A two-helix minibinder against a bacterial fructose-bisphosphate aldolase

The starting design was a 75-residue minibinder whose two helices, joined by an acidic stretch, lay against a largely helical sequence from a bacterial fructose-bisphosphate aldolase. All structures and binding outcomes described here came from a model, and none was measured.

Target: MSQYFPQTDNPVGSNVLLIDTHASVSALLACAEQRIQAAKNLLRCLALMSARSHDPHDLSAVCEASSLLLQQGCDVLQVLVLQDA

Starting design: SKIVRIIRLLKENWNNQRKIQERVIKLADDDDDDDDDDDDDDDDEDDILDAIRADAEEFEATADEILRLLRELAA

Computed backbone of the complex, before any changes:
Amino acid sequence: MSQYFPQTDNPVGSNVLLIDTHASVSALLACAEQRIQAAKNLLRCLALMSARSHDPHDLSAVCEASSLLLQQGCDVLQVLVLQDA
Amino acid sequence: SKIVRIIRLLKENWNNQRKIQERVIKLADDDDDDDDDDDDDDDDEDDILDAIRADAEEFEATADEILRLLRELAA
């Protein structure tokens, strides 16, 4: 396994954002948890916004940010799956 | 394994977020309605907003299960 694993959201044909596959299991788990918790918190905000406001630009911004965080958490966990195999 | 199950749940939430983004785009595009029928009918926007809220709540519930499993792994 390479020392670095590229995240999914890199521009096509580039590896700008990388995950250190030599990071400890606990560091990888904490990193994933932080991203997924943040994504959950953003979607909680989105649910509250859609009940009080319907500005689609604001809803889109929150959803896009949450999507990035969720993908980052998933990519970090994929490193653990590949190491456990 | 627990990690594979977590990744499956994350992919379900990624799909749920895509549904939300599609609804938000539809909400934004429908604001440019050139129809000068000035009916006070906001039901379509309210239905879209209700669907977004429901999908976001489903996302939250799935995320809670993911976080529970992650915390079990870290323990």

The binder's first helix ran from target V81 past L70 and C63 to P56, making mostly nonpolar contacts. Its second helix ran back from target H54 past L43 and I36 to L29, with binder D64 and R71 forming salt bridges to target K40 and E33. Each candidate carried several substitutions in the binder and was compared with the parent, the best design up to that point.

The first candidate combined L67->V and L73->I. Binder L67 had rested against target E33, I36 and Q37, and L73 against target L29. The pair was predicted to destabilize the complex greatly. Isoleucine still met target L29, but valine lost I36, suggesting that it was too short to reach this nonpolar neighbor.

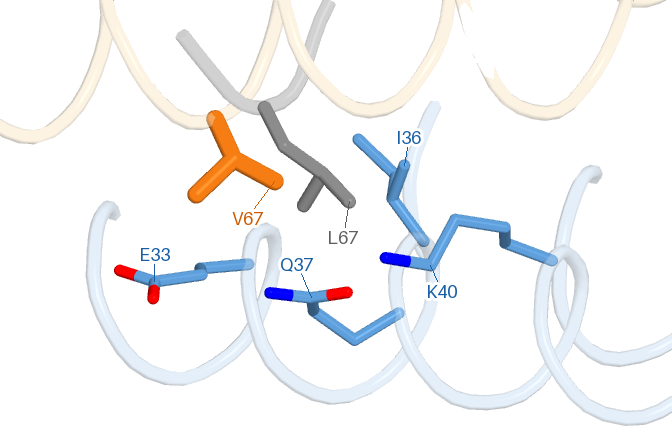
Binder L67->V beside target E33, I36, Q37 and K40, with the old side chain gray, the new one orange and target residues blue. In every panel, a dashed line is a polar contact in that particular model; the discussion ignores those that don't recur across predictions.

Next came I3->L, L10->G, L49->Y and R53->E. Binder I3 had touched target L80 and V81; L10, target I36, L70 and C74; L49, target S50 and H54; and R53, target A47. By the model, this candidate was far less likely to bind. L3 kept its partners, but glycine left the space at position 10 almost empty. Tyrosine moved to target A51 and R52, and glutamate traded A47 for a hydrogen bond to the A51 backbone. No single cause could be separated out.

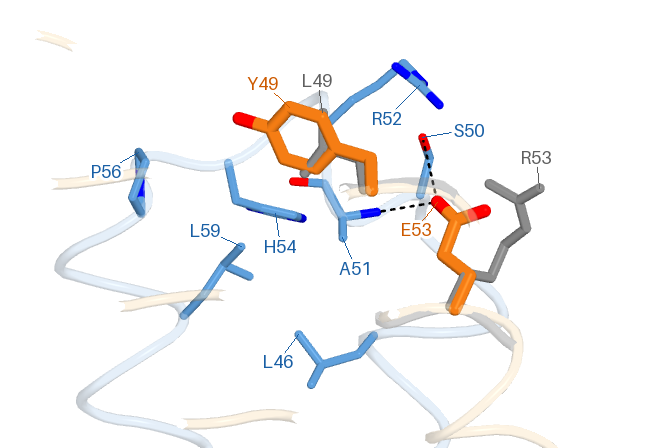
Binder L49->Y and R53->E near target S50, A51, R52 and H54.

Another candidate carried L27->M, D31->Y, R53->L and D64->N. Binder L27 had leaned on target P56, which D31 only grazed, while R53 met target A47 and D64 paired with target K40. The set was predicted to be severely damaging. Methionine and tyrosine both touched target P56, and leucine met A47 and S50. Asparagine could offer target K40 only a neutral hydrogen bond, so the lost charge pairing may have contributed.

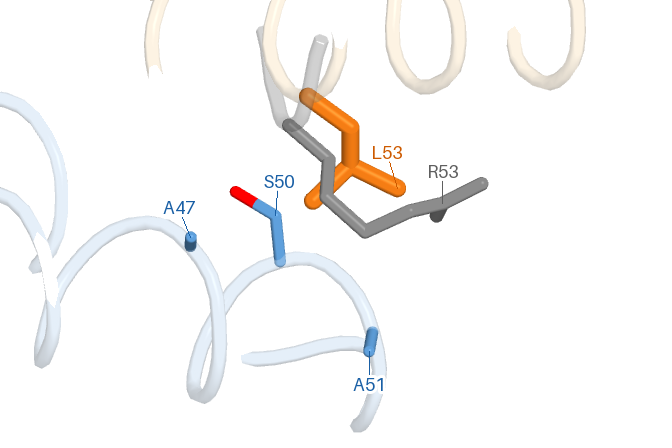
Binder R53->L beside target A47, S50 and A51.

V24->A, A28->V, F59->I and I66->L altered both helices. Binder V24 had sat among target P56, L59 and S60, with A28 also at P56. Binder F59 had covered target A39, L43 and L70, and I66 had met target I36. The modelled result was much less likely to bind. Its placement on the target was too uncertain for contacts to explain why.

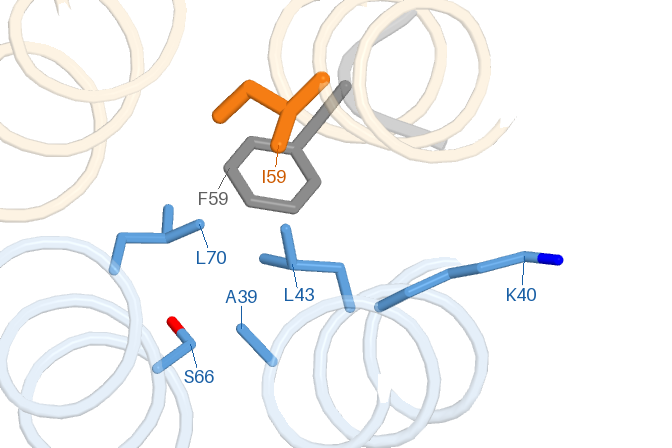
Binder F59->I with target A39, K40, L43, S66 and L70.

I20->V, R53->Q, E57->L and L69->E followed. Binder I20 had spanned target L46 and C63, and R53 had touched target A47, whereas E57 and L69 had no lasting partners. These substitutions were predicted to destabilize the complex. Q53 and L57 both met target A47, and E69 stayed free. The shorter valine lost target L46, and binder D64 lost its salt bridge, although E60 gained one to target K40. Thinner nonpolar contact was a possible cause.

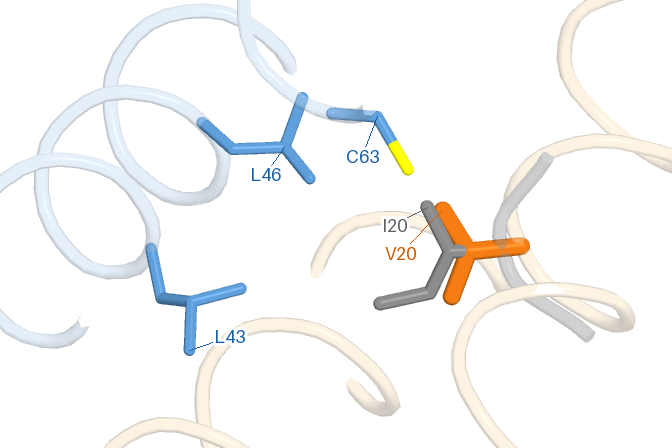
Binder I20->V near target L43, L46 and C63.

Q17->L and F59->V replaced a glutamine hydrogen-bonded to target S66 and the ring covering target A39, L43 and L70. The model predicted that the pair would be tolerated, with no clear gain, so the parent stayed. Leucine spread across target C63, S66, S67 and L70, while valine retained only L43. Broader contact on one helix may have offset the loss on the other.

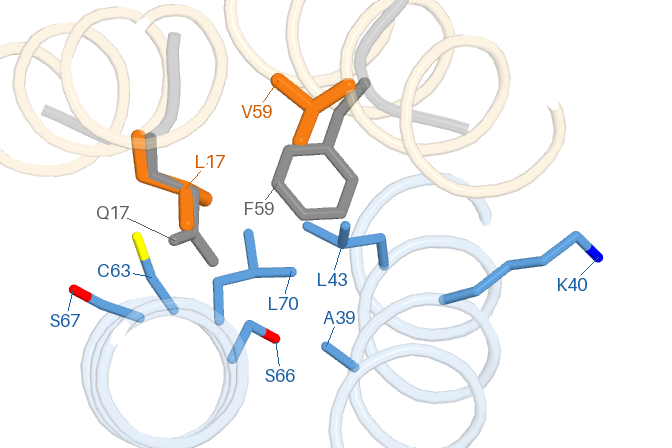
Binder Q17->L and F59->V among target A39, L43, C63, S66, S67 and L70.

A28->I, L49->Y, E57->R and L70->I were then tried together. Binder A28 had touched target P56; L49, target S50 and H54; and L70, target E33 and L77. E57 had lacked a regular partner. The combination was predicted to stabilize the complex and became the parent, carrying all four substitutions forward. I28 reached target H57 as well as P56, I70 settled against target L29, A32 and E33, and R57 skimmed target A47. Binder Y49, I52 and R53 gathered around target M49, with R53 hydrogen-bonding to its backbone. Covering that flexible, nonpolar methionine plausibly helped, though the same tyrosine had behaved differently alongside R53->E.

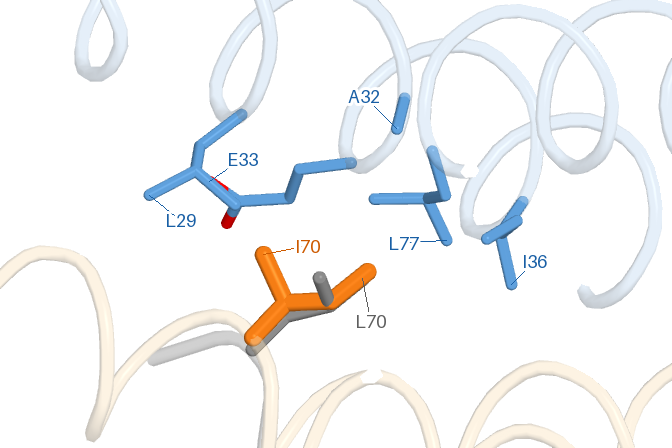
Binder L70->I beside target L29, A32, E33, I36 and L77.

This parent received Q17->N, L27->M, A56->K and L67->S. Binder Q17 had hydrogen-bonded to the backbone of target C63, and L27 had met target P56. A56 had nestled against target L43, L46 and A47, and L67 against target E33, I36 and Q37. Heavy damage to binding was predicted. Asparagine added a hydrogen bond to target S66, and serine bonded to E33 and Q37. However, serine lost target I36, lysine lost L43, and methionine only brushed P56 and L59. Hydrogen bonds, which compete with water, apparently failed to repay the nonpolar losses.

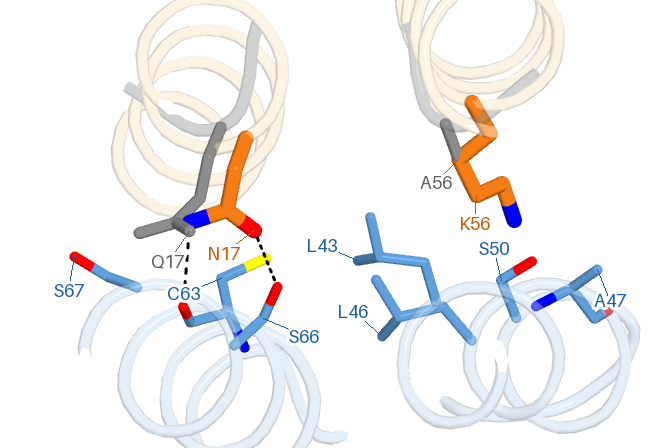
Binder Q17->N and A56->K near target L43, L46, A47, C63 and S66.

R57->L and L67->N exchanged an arginine at the fringe of target A47 and the leucine against target E33, I36 and Q37. The candidate was less likely to bind, by the model. L57 found no consistent partner, and binder Y49 and I52 left target M49. Asparagine still reached target E33 and I36 and hydrogen-bonded to Q37, so reach alone seemed insufficient: a polar amide probably suited I36 less well than leucine did.

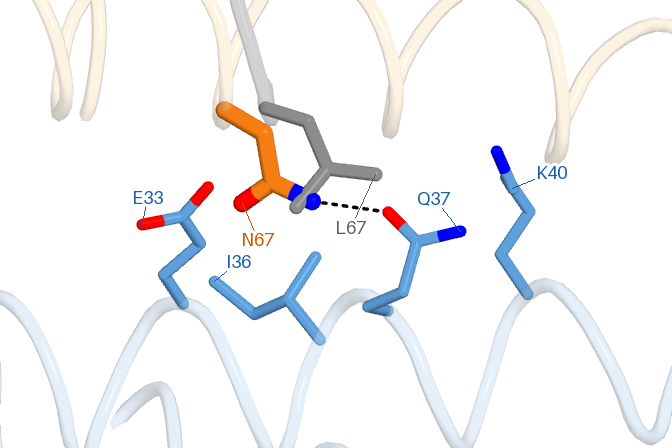
Binder L67->N beside target E33, I36, Q37 and K40.

The next set was L10->G, W14->Y, F59->A and I66->L. Binder L10 had contacted target I36 and C74; W14, target L70, Q71 and C74; F59, target A39, L43 and L70; and I66, target I36. It was predicted to be tolerated, without displacing the parent. Glycine and tyrosine made little or no contact, and alanine kept only target L43. Binder L66 extended to target C74, and N13 to target L70 and C74, perhaps compensating. Neither L10 nor F59 appeared indispensable here.

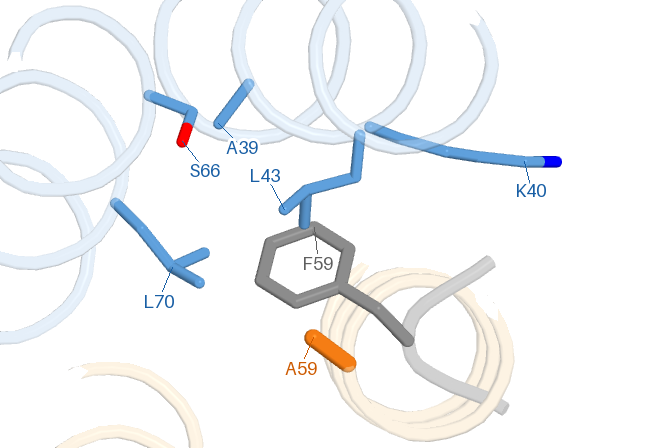
Binder F59->A with target A39, K40, L43, S66 and L70.

W14->T, Q17->N, V24->M and L67->T came next. Binder W14 had lain over target L70, Q71 and C74; Q17 over C63 and S67; V24 over P56, L59 and S60; and L67 over E33, I36 and Q37. The prediction was a less stable complex. T14 hardly reached the target, N17 again bonded to target S66, and M24 exchanged target P56 for L46. T67 bonded to target Q37 but lost I36, and the cluster around target M49 loosened. Reduced nonpolar cover was again a plausible reason.

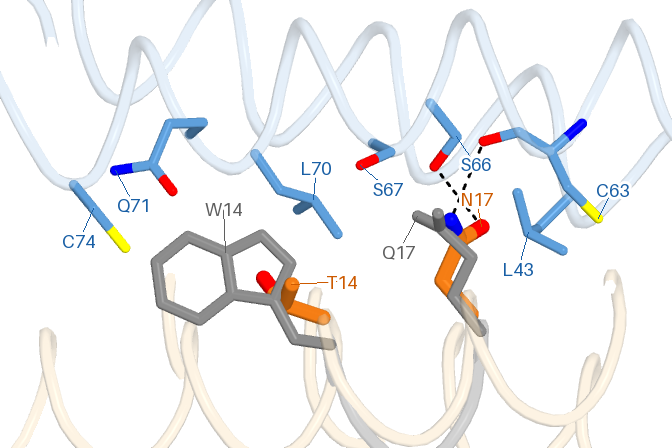
Binder Q17->N and W14->T near target C63, S66, S67, L70, Q71 and C74.

I7->L and V24->I were conservative substitutions. Binder I7 had lightly brushed target C74, Q78 and V81, while V24 sat against target P56, L59 and S60. The pair was predicted to be advantageous, and both passed into a new parent. Leucine remained peripheral, and isoleucine kept the same neighbors as valine. Its extra carbon may have filled the site more snugly, but the contacts showed no clear reason for the gain.

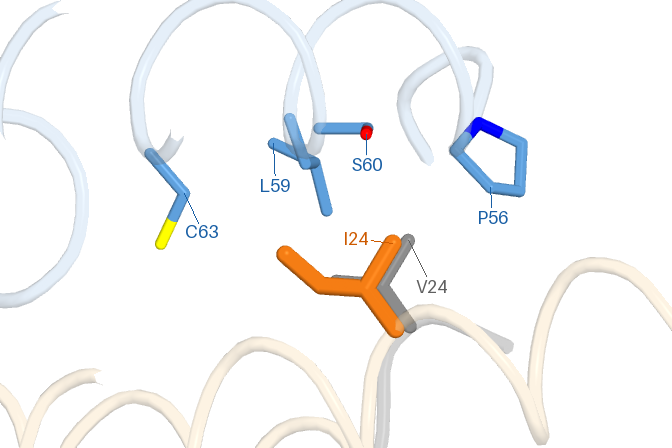
Binder V24->I among target P56, L59, S60 and C63.

I3->F and I66->L changed residues touching target V81 and I36, respectively. Predicted stability was essentially unchanged, and neither was kept. The larger ring added target L80 and D84, and L66 stayed with target I36. Binder L10 lost target I36 and L70, possibly cancelling any benefit.

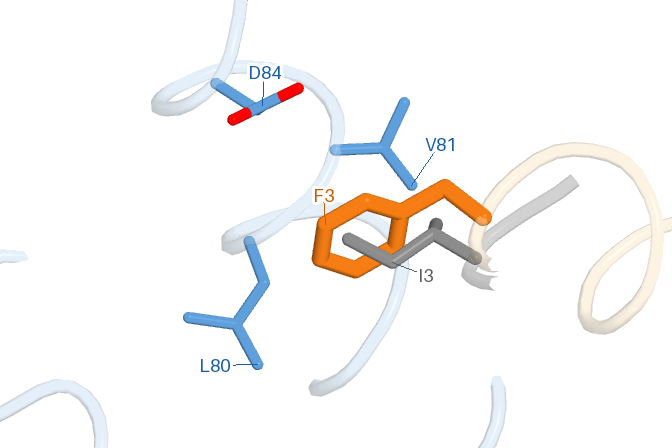
Binder I3->F beside target L80, V81 and D84.

Another candidate joined I20->Y, L27->F, A63->R and L67->S. Binder I20 had met target C63; L27, target P56; A63, target K40; and L67, target E33, I36 and Q37. This was predicted to be highly destabilizing, and the model could not place the binder reliably. Crowding by the rings, repulsion between arginine and target K40, and removal of the leucine were all possible but unconfirmed causes.

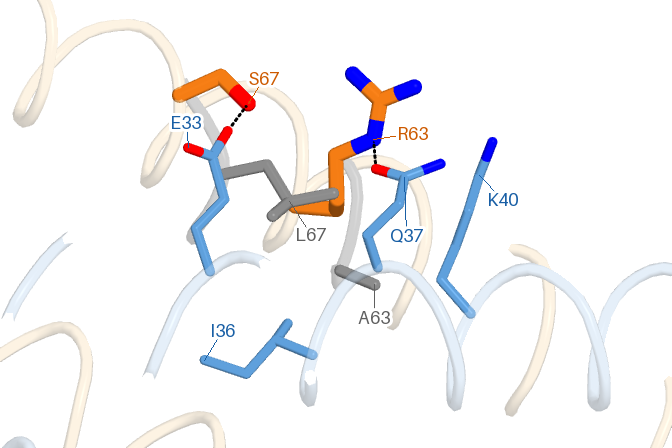
Binder L67->S and A63->R with target E33, I36, Q37 and K40.

W14->Y was paired with E60->V. In this parent W14 only skimmed target L70, while E60 lay against target K40 and formed a salt bridge with R44. The candidate was about as likely to bind as the parent, by the model, and was not retained. Tyrosine hydrogen-bonded to target L70 and Q71 and touched C74. Valine kept both neighbors without the charge pairing, while binder D46 paired with target R52. Gains and losses may have balanced.

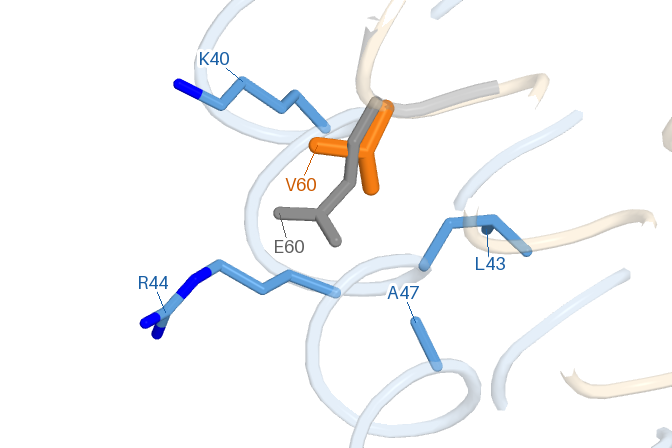
Binder E60->V near target K40, L43, R44 and A47.

W14->Y was also combined with D47->R, replacing the tryptophan at the edge of target L70 and an aspartate with no persistent partner. These were predicted to be tolerated, and the parent stood. This time tyrosine only grazed target L70, suggesting that its earlier hydrogen bonds were not dependable. R47 stayed clear of the target, and a new salt bridge between binder D42 and target R52 brought no evident benefit.

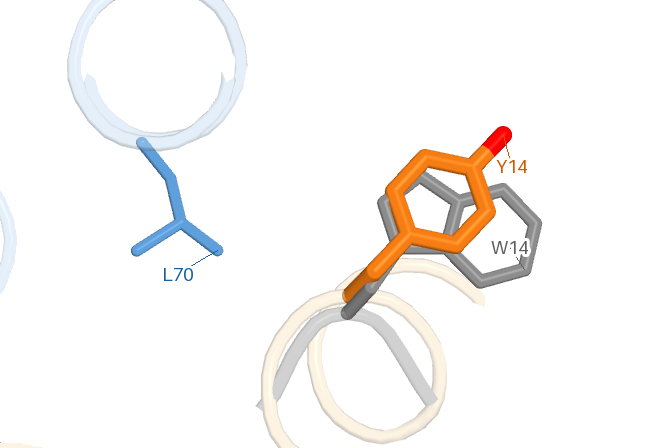
Binder W14->Y beside target L70.

The best design overall thus carried I7->L, V24->I, A28->I, L49->Y, E57->R and L70->I. It was predicted to form a more stable complex than the starting design, and its interface was modelled with confidence.

Final design: SKIVRILRLLKENWNNQRKIQERIIKLIDDDDDDDDDDDDDDDDEDDIYDAIRADAREFEATADEILRLIRELAA

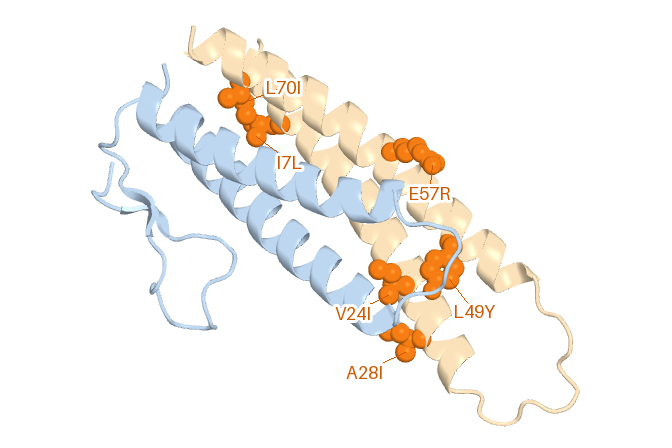
The whole final complex, with the target pale blue, the binder pale orange and side chains that differ from the start shown as orange spheres.

The predictions favored medium-sized nonpolar side chains along this target, although no substitution was tested alone. On the binder's first helix, that meant isoleucine at 20 against target C63, and I24, L27 and I28 around target P56. On the second, it meant leucine at 67 against target I36, isoleucine at 70 near target L29, and small alanines at 56 and 63. Binder Y49, I52 and R53 together covered target M49, while D64 and R71 supplied opposite charges for target K40 and E33. Positions 3, 10, 14, 17, 59, 60 and 66 each accepted a change in at least one combination.

The predictions argued most consistently against a shorter or polar residue at binder position 67, even one offering hydrogen bonds. Every candidate that replaced binder I20, L27 or R53, or put asparagine at 17, also fared worse. Overall, the model favored preserving and modestly extending nonpolar contact, while extra polar contacts at the margins gave no reliable gain.